The target was an M23 family metallopeptidase from Chloroflexota, possibly a single domain of a larger protein. The binding site combined strand residues with neighboring loops and presented aromatic, aliphatic and charged side chains.

Target sequence: MNVSPEGYYWNGIWPYGDGHFSWPVSGGRISQAFNRQRHRAIDIAVPFGSPVTAADNGTVVLAGWNTQGYGYRVVIDHNNDYLTLYAHLSNYYVKPGDVVEKGQIIGAIGSTGNSTGPHLHFELRDFGRLKDPLQFVTRP

The starting binder was a 115-residue nanobody, numbered here sequentially rather than by an antibody scheme: EVQLVESGGGLVQAGESLRLSCAASGSIHEILLMGWYRQPPGKQREGVAAIVNQTIILYAESVKGRFAISKANAKNTVYLQMNSLRPEDTAVYYCKVLDEFYLYWGQGTQVTVSS

The two are predicted to dock like this:
Amino acid sequence: MNVSPEGYYWNGIWPYGDGHFSWPVSGGRISQAFNRQRHRAIDIAVPFGSPVTAADNGTVVLAGWNTQGYGYRVVIDHNNDYLTLYAHLSNYYVKPGDVVEKGQIIGAIGSTGNSTGPHLHFELRDFGRLKDPLQFVTRP
Amino acid sequence: EVQLVESGGGLVQAGESLRLSCAASGSIHEILLMGWYRQPPGKQREGVAAIVNQTIILYAESVKGRFAISKANAKNTVYLQMNSLRPEDTAVYYCKVLDEFYLYWGQGTQVTVSS
Repeated sequence: MNVSPEGYYWNGIWPYGDGHFSWPVSGGRISQAFNRQRHRAIDIAVPFGSPVTAADNGTVVLAGWNTQGYGYRVVIDHNNDYLTLYAHLSNYYVKPGDVVEKGQIIGAIGSTGNSTGPHLHFELRDFGRLKDPLQFVTRP
Repeated sequence: EVQLVESGGGLVQAGESLRLSCAASGSIHEILLMGWYRQPPGKQREGVAAIVNQTIILYAESVKGRFAISKANAKNTVYLQMNSLRPEDTAVYYCKVLDEFYLYWGQGTQVTVSS
């Protein structure tokens, strides 16, 4: 990556998601399904500290603490109308502006924020609207 | 409800400049990204330039050194200064804004660069 006084230049191909989302953890079970009224995400139960991976190529637009219940979370813009959000992390290894590839480790499972035990809270937005991630993600 | 209005497109000769503007109207939450994307004829939409987290500027390699993105926070407006235009810059240019809750796209403005 090249850096200029006003920011940095992204070297290489713009990080477009290919729209084929990978499962963002190793294994796990759905502990809470998508519900348009009560839970506009899926929760994936996995052990504390398990790696979390980017579901598609993209640019990190947010990484940090959220006081509204997400705890530590990462948000990735896939540059193709899709975004993904990865919440309740114990740690994150990326910062805003970082380019990531599908499958790249971006953080670790925790129970931060409004969480009752180790799991990933995973959201997917299609053209800004929250959708059931199971309609888009390839399950292992 | 937010609307994005692009302006500044048009037909120019190779080597000339254009300045695109995108003004956001309505209630916008905390802005995470403002940027410009383009769709060349018969091709997929591609990123051009973006401001992430108010301070981090990204450019596509193909426009580095020729295009400059900037913003006017008081007006919720993002600009794209396009210098030394080439025929391959011909595309519909779209403004994109991502706030904490929503992603918004403009309707697009045509830029045509003749040789």

Initially, its CDR1 lay against target V61 and L62, and its CDR2 against Y8, Y9, P96 and G97. CDR3 reached target V61, D77, D81, L83 and R125, while framework contacts included W14, Y16, N79, D81 and F127. All structures and outcomes described here were computed, with each design judged at its modelled interface, and none was measured. Each round modified the working design, the best obtained up to that point, and was compared with it.

## Round 1

V52R, Y59W and L103N together were strongly disfavored by the calculation. In the starting binder, V52 in CDR2 rested on target P96, Y59 on Y9, and L103 in CDR3 on D81 and L83. The variant could not be placed reliably, so its contacts were unknown. Polar groups at two formerly hydrophobic positions may have been costly, but no replacement could be singled out. The starting design was retained.

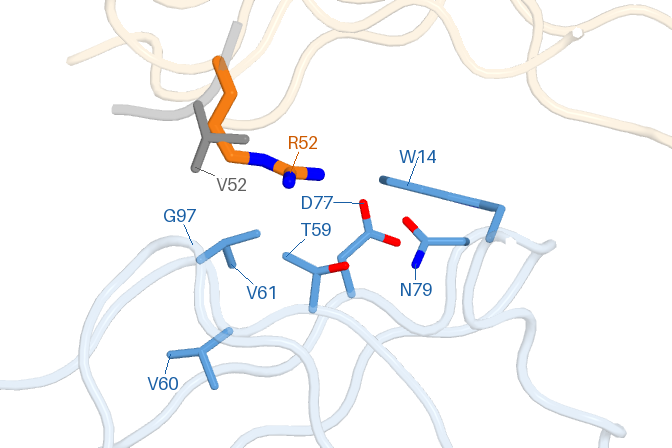
Binder V52R near target T59, V61 and D77, with the old side chain gray, the new one orange and target residues blue. Throughout, dashed lines are the polar contacts of just the one model drawn; the discussion ignores those that don't recur across predictions.

## Round 2

The pair T55K and K96N was predicted to be severely damaging and was discarded. Binder T55 in CDR2 had no consistent target contact, whereas K96 in CDR3 formed a salt bridge with target D77. No dependable pose emerged. Neutral asparagine cannot supply that charge pairing, which offered a plausible but unisolated cause.

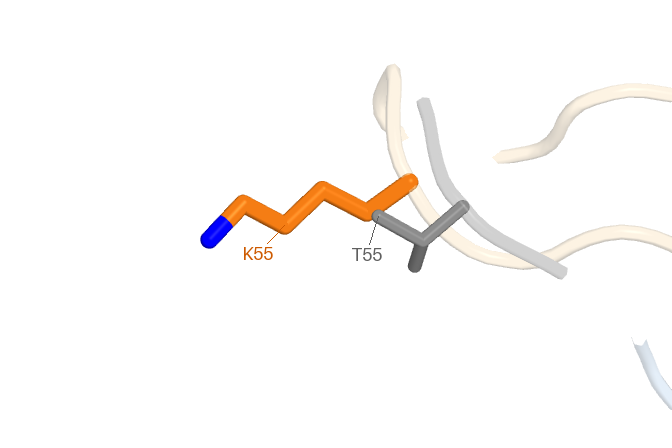
Binder T55K, with no target residue near enough to be drawn.

## Round 3

I57Y with F101L was predicted to strengthen binding greatly, and the variant became the working design. In CDR2, I57 had made a backbone hydrogen bond with target Y8. Y57 instead packed against Y9 and hydrogen-bonded through its backbone to N11. In CDR3, F101 had offered a backbone hydrogen bond to target R125, whereas L101 packed against V75 and R125, whose long aliphatic stem can suit a leucine.

The pose also shifted. Binder V52, I56 and L58 gained contacts with target T59, N11 and G12, respectively, while framework hydrogen bonds from Y37 to target N79 and from E46 to Y16 disappeared. The broader packing presumably outweighed those losses.

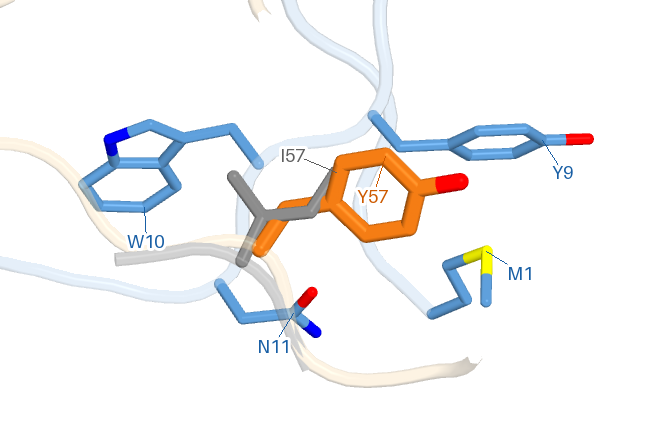
Binder I57Y near target Y9, W10 and N11, with the old binder laid onto the new pose.

## Round 4

The calculation favored N53A combined with Y102R, and both were carried forward. Alanine at CDR2 position 53 touched target P96, as asparagine had, and a methyl group is a reasonable partner for a nonpolar proline ring. Neither tyrosine nor arginine at CDR3 position 102 engaged the target consistently. The contacts therefore left the gain unexplained.

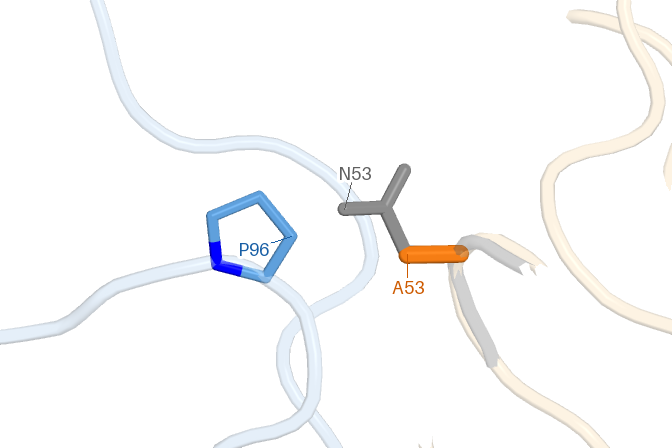
Binder N53A beside target P96.

## Round 5

With L32K and L58N, the binder was predicted to bind more weakly, so the working design stood. In CDR1, L32 had covered target V61 and L62, but K32 touched only L62. In CDR2, L58 had packed against target G12, W14, T59 and V99, which N58 exchanged for W10 alone. Reduced coverage of these largely nonpolar surfaces probably contributed.

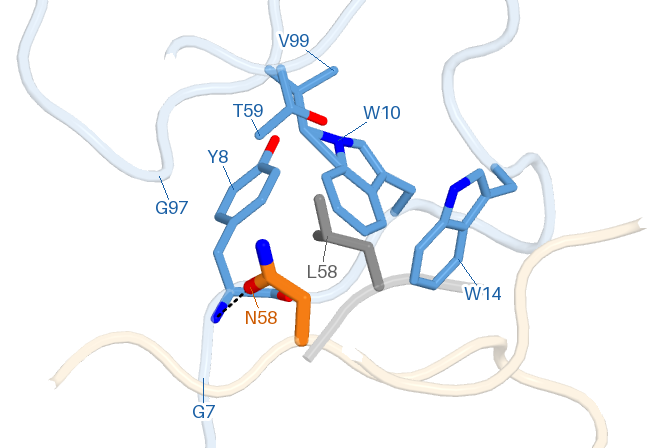
Binder L58N among target W10, W14, T59 and V99.

## Round 6

I56V, L58K and L98I were jointly predicted to be advantageous and entered the working design. Binder V56 preserved the contact with target G97. K58 gave up target G12 and V99 but lay against W10 and W14 and hydrogen-bonded to T59. Lysine may have suited this spot because its methylene chain can pack on aromatic rings while its amine reaches a polar partner.

In CDR3, I98 kept target L83 and traded V61 for D77. The pose moved again, and binder Y57 gained packing on target E6 and a backbone hydrogen bond with W10.

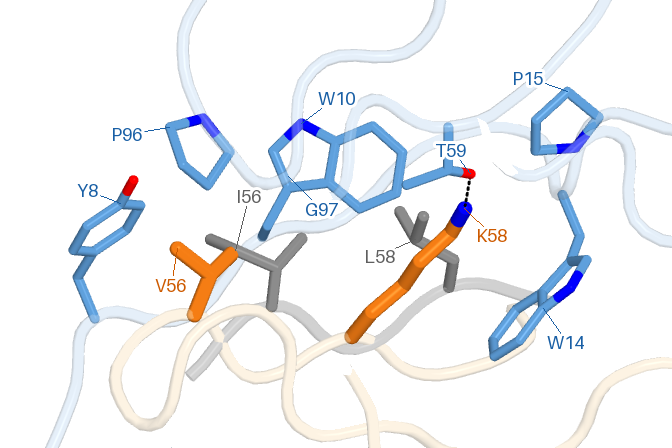
Binder L58K and I56V near target W10, W14, T59 and G97.

## Round 7

A large loss of affinity was predicted for Y59F, I98L and L101Q, and none was kept. Lacking the hydroxyl, binder F59 packed on target Y8 instead of Y9, and L98 returned from D77 to V61 while retaining L83. Q101 replaced the leucine's packing on target V75 and R125 with a backbone hydrogen bond to R125, probably a poor exchange on a hydrophobic patch. Binder Y57 also lost its backbone bond with target W10.

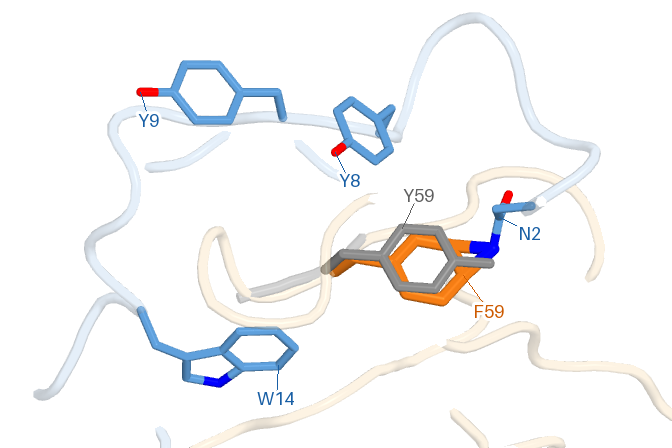
Binder Y59F near target Y8, Y9 and W14.

## Round 8

L101R plus L103V was predicted to weaken binding sharply and was set aside. Binder R101 made a backbone hydrogen bond to target R125 but no longer packed on it or on V75. The shorter V103 touched target L83 instead of D81. Elsewhere, binder W105 lost target F127, and Y57 lost E6. Thinner packing around CDR3 was a likely contributor.

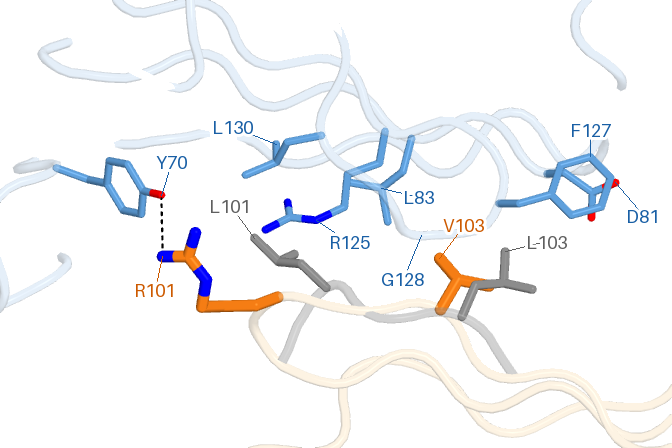
Binder L101R and L103V near target Y70, L83, R125 and F127.

## Round 9

Y59W and L103S were disfavored by the calculation, leaving the working design unchanged. The larger ring of binder W59 still met target Y9 and found no new partner. S103 lost the leucine's packing on target D81 and only grazed L83, F127 and G128. Serine was probably too small to fill this space, although a cost from the tryptophan could not be excluded.

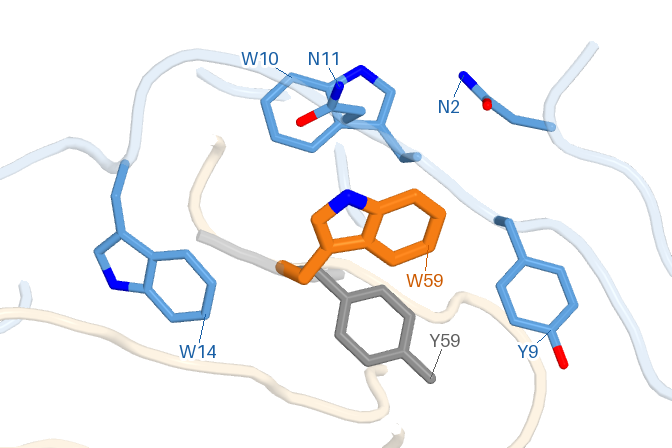
Binder Y59W near target Y9, W10 and W14.

## Round 10

The CDR2 replacements V52A and V56F were predicted to be highly damaging and were dropped. Binder V52 had by then been packing against target V61, P96 and G97, and alanine held none of them consistently. F56 extended beyond target G97 to Y8, K95 and P96. The added aromatic surface apparently failed to offset the vacancy at position 52, or was itself a poor fit.

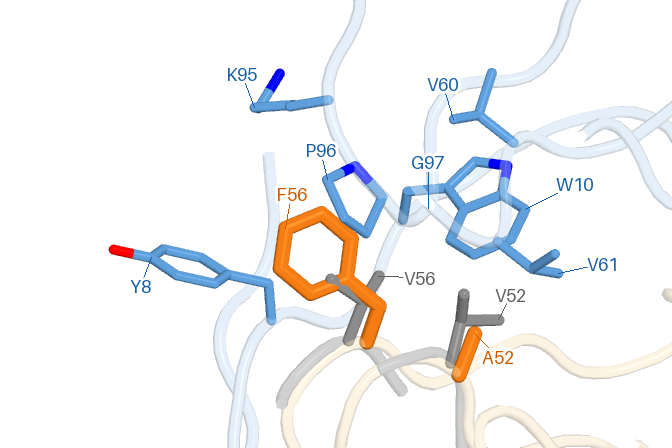
Binder V56F and V52A near target Y8, V61, K95, P96 and G97.

## Round 11

Weaker binding was predicted for L32Y, L33I and Y59A, which were not adopted. In CDR1, Y32 kept target L62 but lost V61, while I33 kept V61 and added D77. Binder A59 only brushed target Y9, W10 and W14. Removal of the ring that had rested on Y9 may have combined with the narrower contact at position 32.

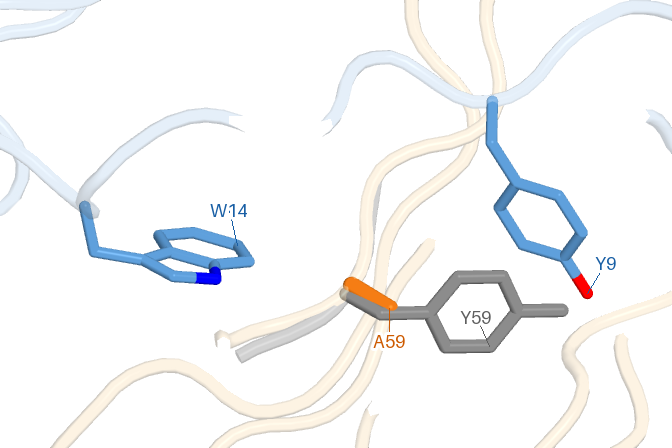
Binder Y59A near target Y9 and W14.

## Round 12

The variant carrying L32Q and L103I was predicted to bind more tightly and became the working design. Despite its polar amide, binder Q32 preserved packing on both target V61 and L62. I103 kept target D81, added L83 and F127, and formed a backbone hydrogen bond with F127. Its branching near the backbone, with more reach than valine, may have seated this end of CDR3 more closely. The new contacts pointed to position 103, but its effect was not tested alone.

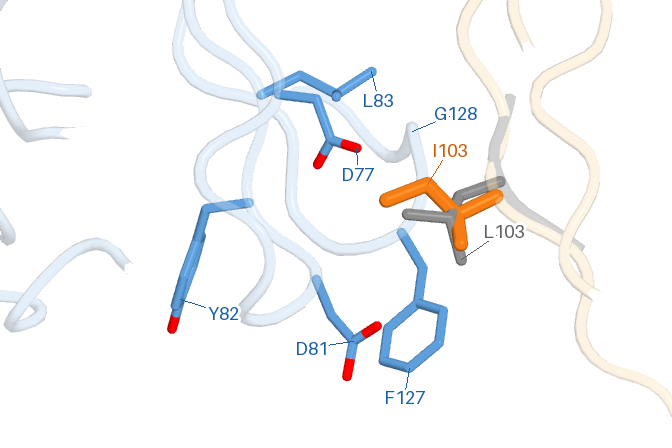
Binder L103I near target D81, L83 and F127.

## Round 13

V56A with L101R was heavily disfavored by the calculation and was not retained. Binder A56 made only glancing contact with target Y8, P96 and G97. R101 formed a salt bridge with target E123, hydrogen-bonded to Y70 and packed on Y70 and R125. However, it left V75 and placed its positive charge near that of R125, where repulsion may have offset the salt bridge. Binder I103 also lost its packing and hydrogen bond with target F127, and Q32 lost V61.

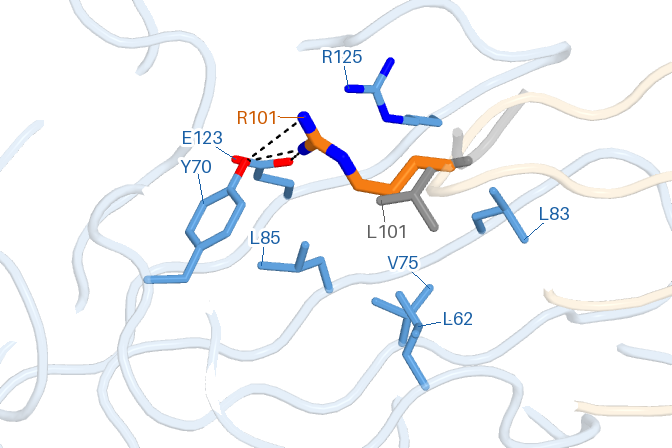
Binder L101R among target Y70, V75, E123 and R125.

## Round 14

Swapping isomers through I98L and L101I was predicted to weaken binding substantially, so the working design was kept. Binder L98 again moved from target D77 to V61, while I101 retained V75 and R125 and added L62. Yet binder I103 lost its hold on target F127, and Q32 lost V61. Because overall composition was unchanged, side-chain shape appeared to matter, perhaps by setting how CDR3 lay on the target.

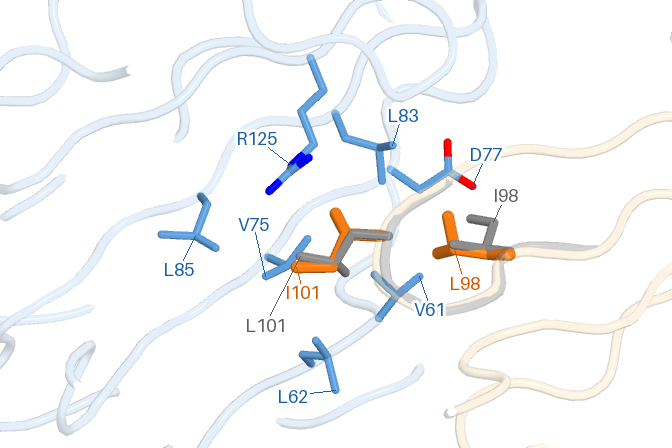
Binder L101I and I98L near target V61, L62, V75, D77 and R125.

## Round 15

K58W, K96L and I98V were predicted to be very damaging as a set and were rejected. The model gave no trustworthy placement. These replacements removed the binder amines that had bonded to target T59 and paired with D77, and shortened the side chain resting on D77 and L83. As in round 2, loss of K96 coincided with an uncertain pose, which suggested an anchoring role without proving one.

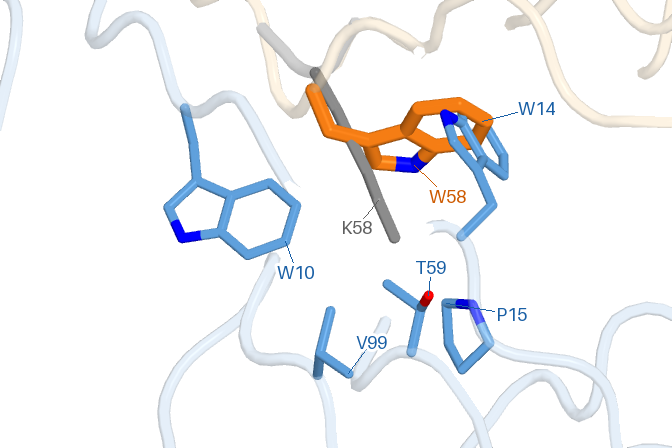
Binder K58W near target W10, W14 and T59, with the variant laid onto the earlier design's pose.

## Round 16

Y57S with L101F was predicted to bind far more weakly and was not carried forward. Binder Y57 had packed on target Y9 and made backbone hydrogen bonds with Y8 and W10, whereas S57 merely skimmed V3 and Y8. Its ring may have helped hold that backbone pairing in place. F101 kept target V75 and R125 and reached L62, but its bulk may have displaced neighbors. Binder Q32 lost target L62, I98 lost L83, and I103 lost its hydrogen bond with F127.

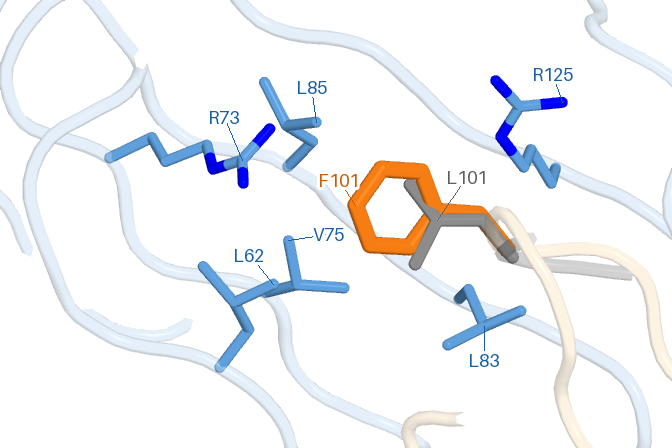
Binder L101F among target L62, V75, L85 and R125.

## What the predictions favored

The best design was that of round 12, which carried L32Q, N53A, I56V, I57Y, L58K, L98I, F101L, Y102R and L103I. It had a confidently modelled interface and was predicted to bind far more tightly than the starting nanobody.

Final sequence: EVQLVESGGGLVQAGESLRLSCAASGSIHEIQLMGWYRQPPGKQREGVAAIVAQTVYKYAESVKGRFAISKANAKNTVYLQMNSLRPEDTAVYYCKVIDELRIYWGQGTQVTVSS

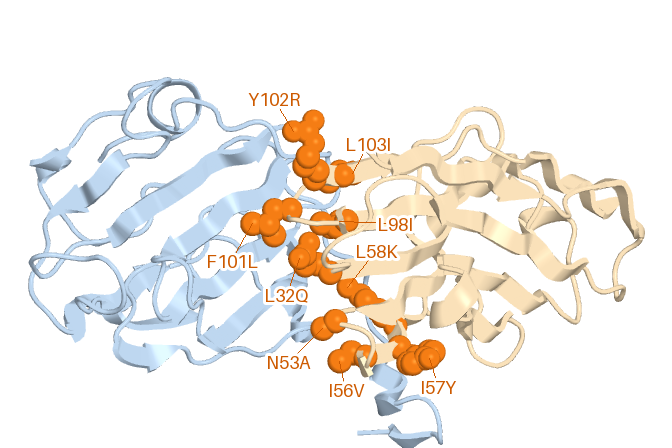
The final complex, with the target pale blue, the binder pale orange and side chains that differ from the start as orange spheres.

Because replacements were always combined, individual preferences remained inferences. In CDR2, the predictions favored backbone pairing with the target's Y8–W10 strand, tyrosines at binder positions 57 and 59 against Y9, and a long, amine-tipped K58 over W10 and W14 toward T59. Compact nonpolar residues, binder V52, A53 and V56, suited the surface around target P96 and G97. In CDR1, Q32 spanned target V61 and L62.

In CDR3, the predictions favored a positive K96 opposite target D77 and closely fitted aliphatic side chains: I98 on D77 and L83, L101 on V75 and R125, and I103 on D81, L83 and F127. Framework Y37 and W105 flanked the site at target W14 and N79, and at D81 and F127, respectively.

The changes to avoid, on these calculations, were removing the charge at binder position 96, shrinking 52, 57, 59 or 103, reducing 56 to alanine, and placing polar, charged or differently shaped side chains at 101. New contacts were not enough when established packing and backbone bonds were lost elsewhere.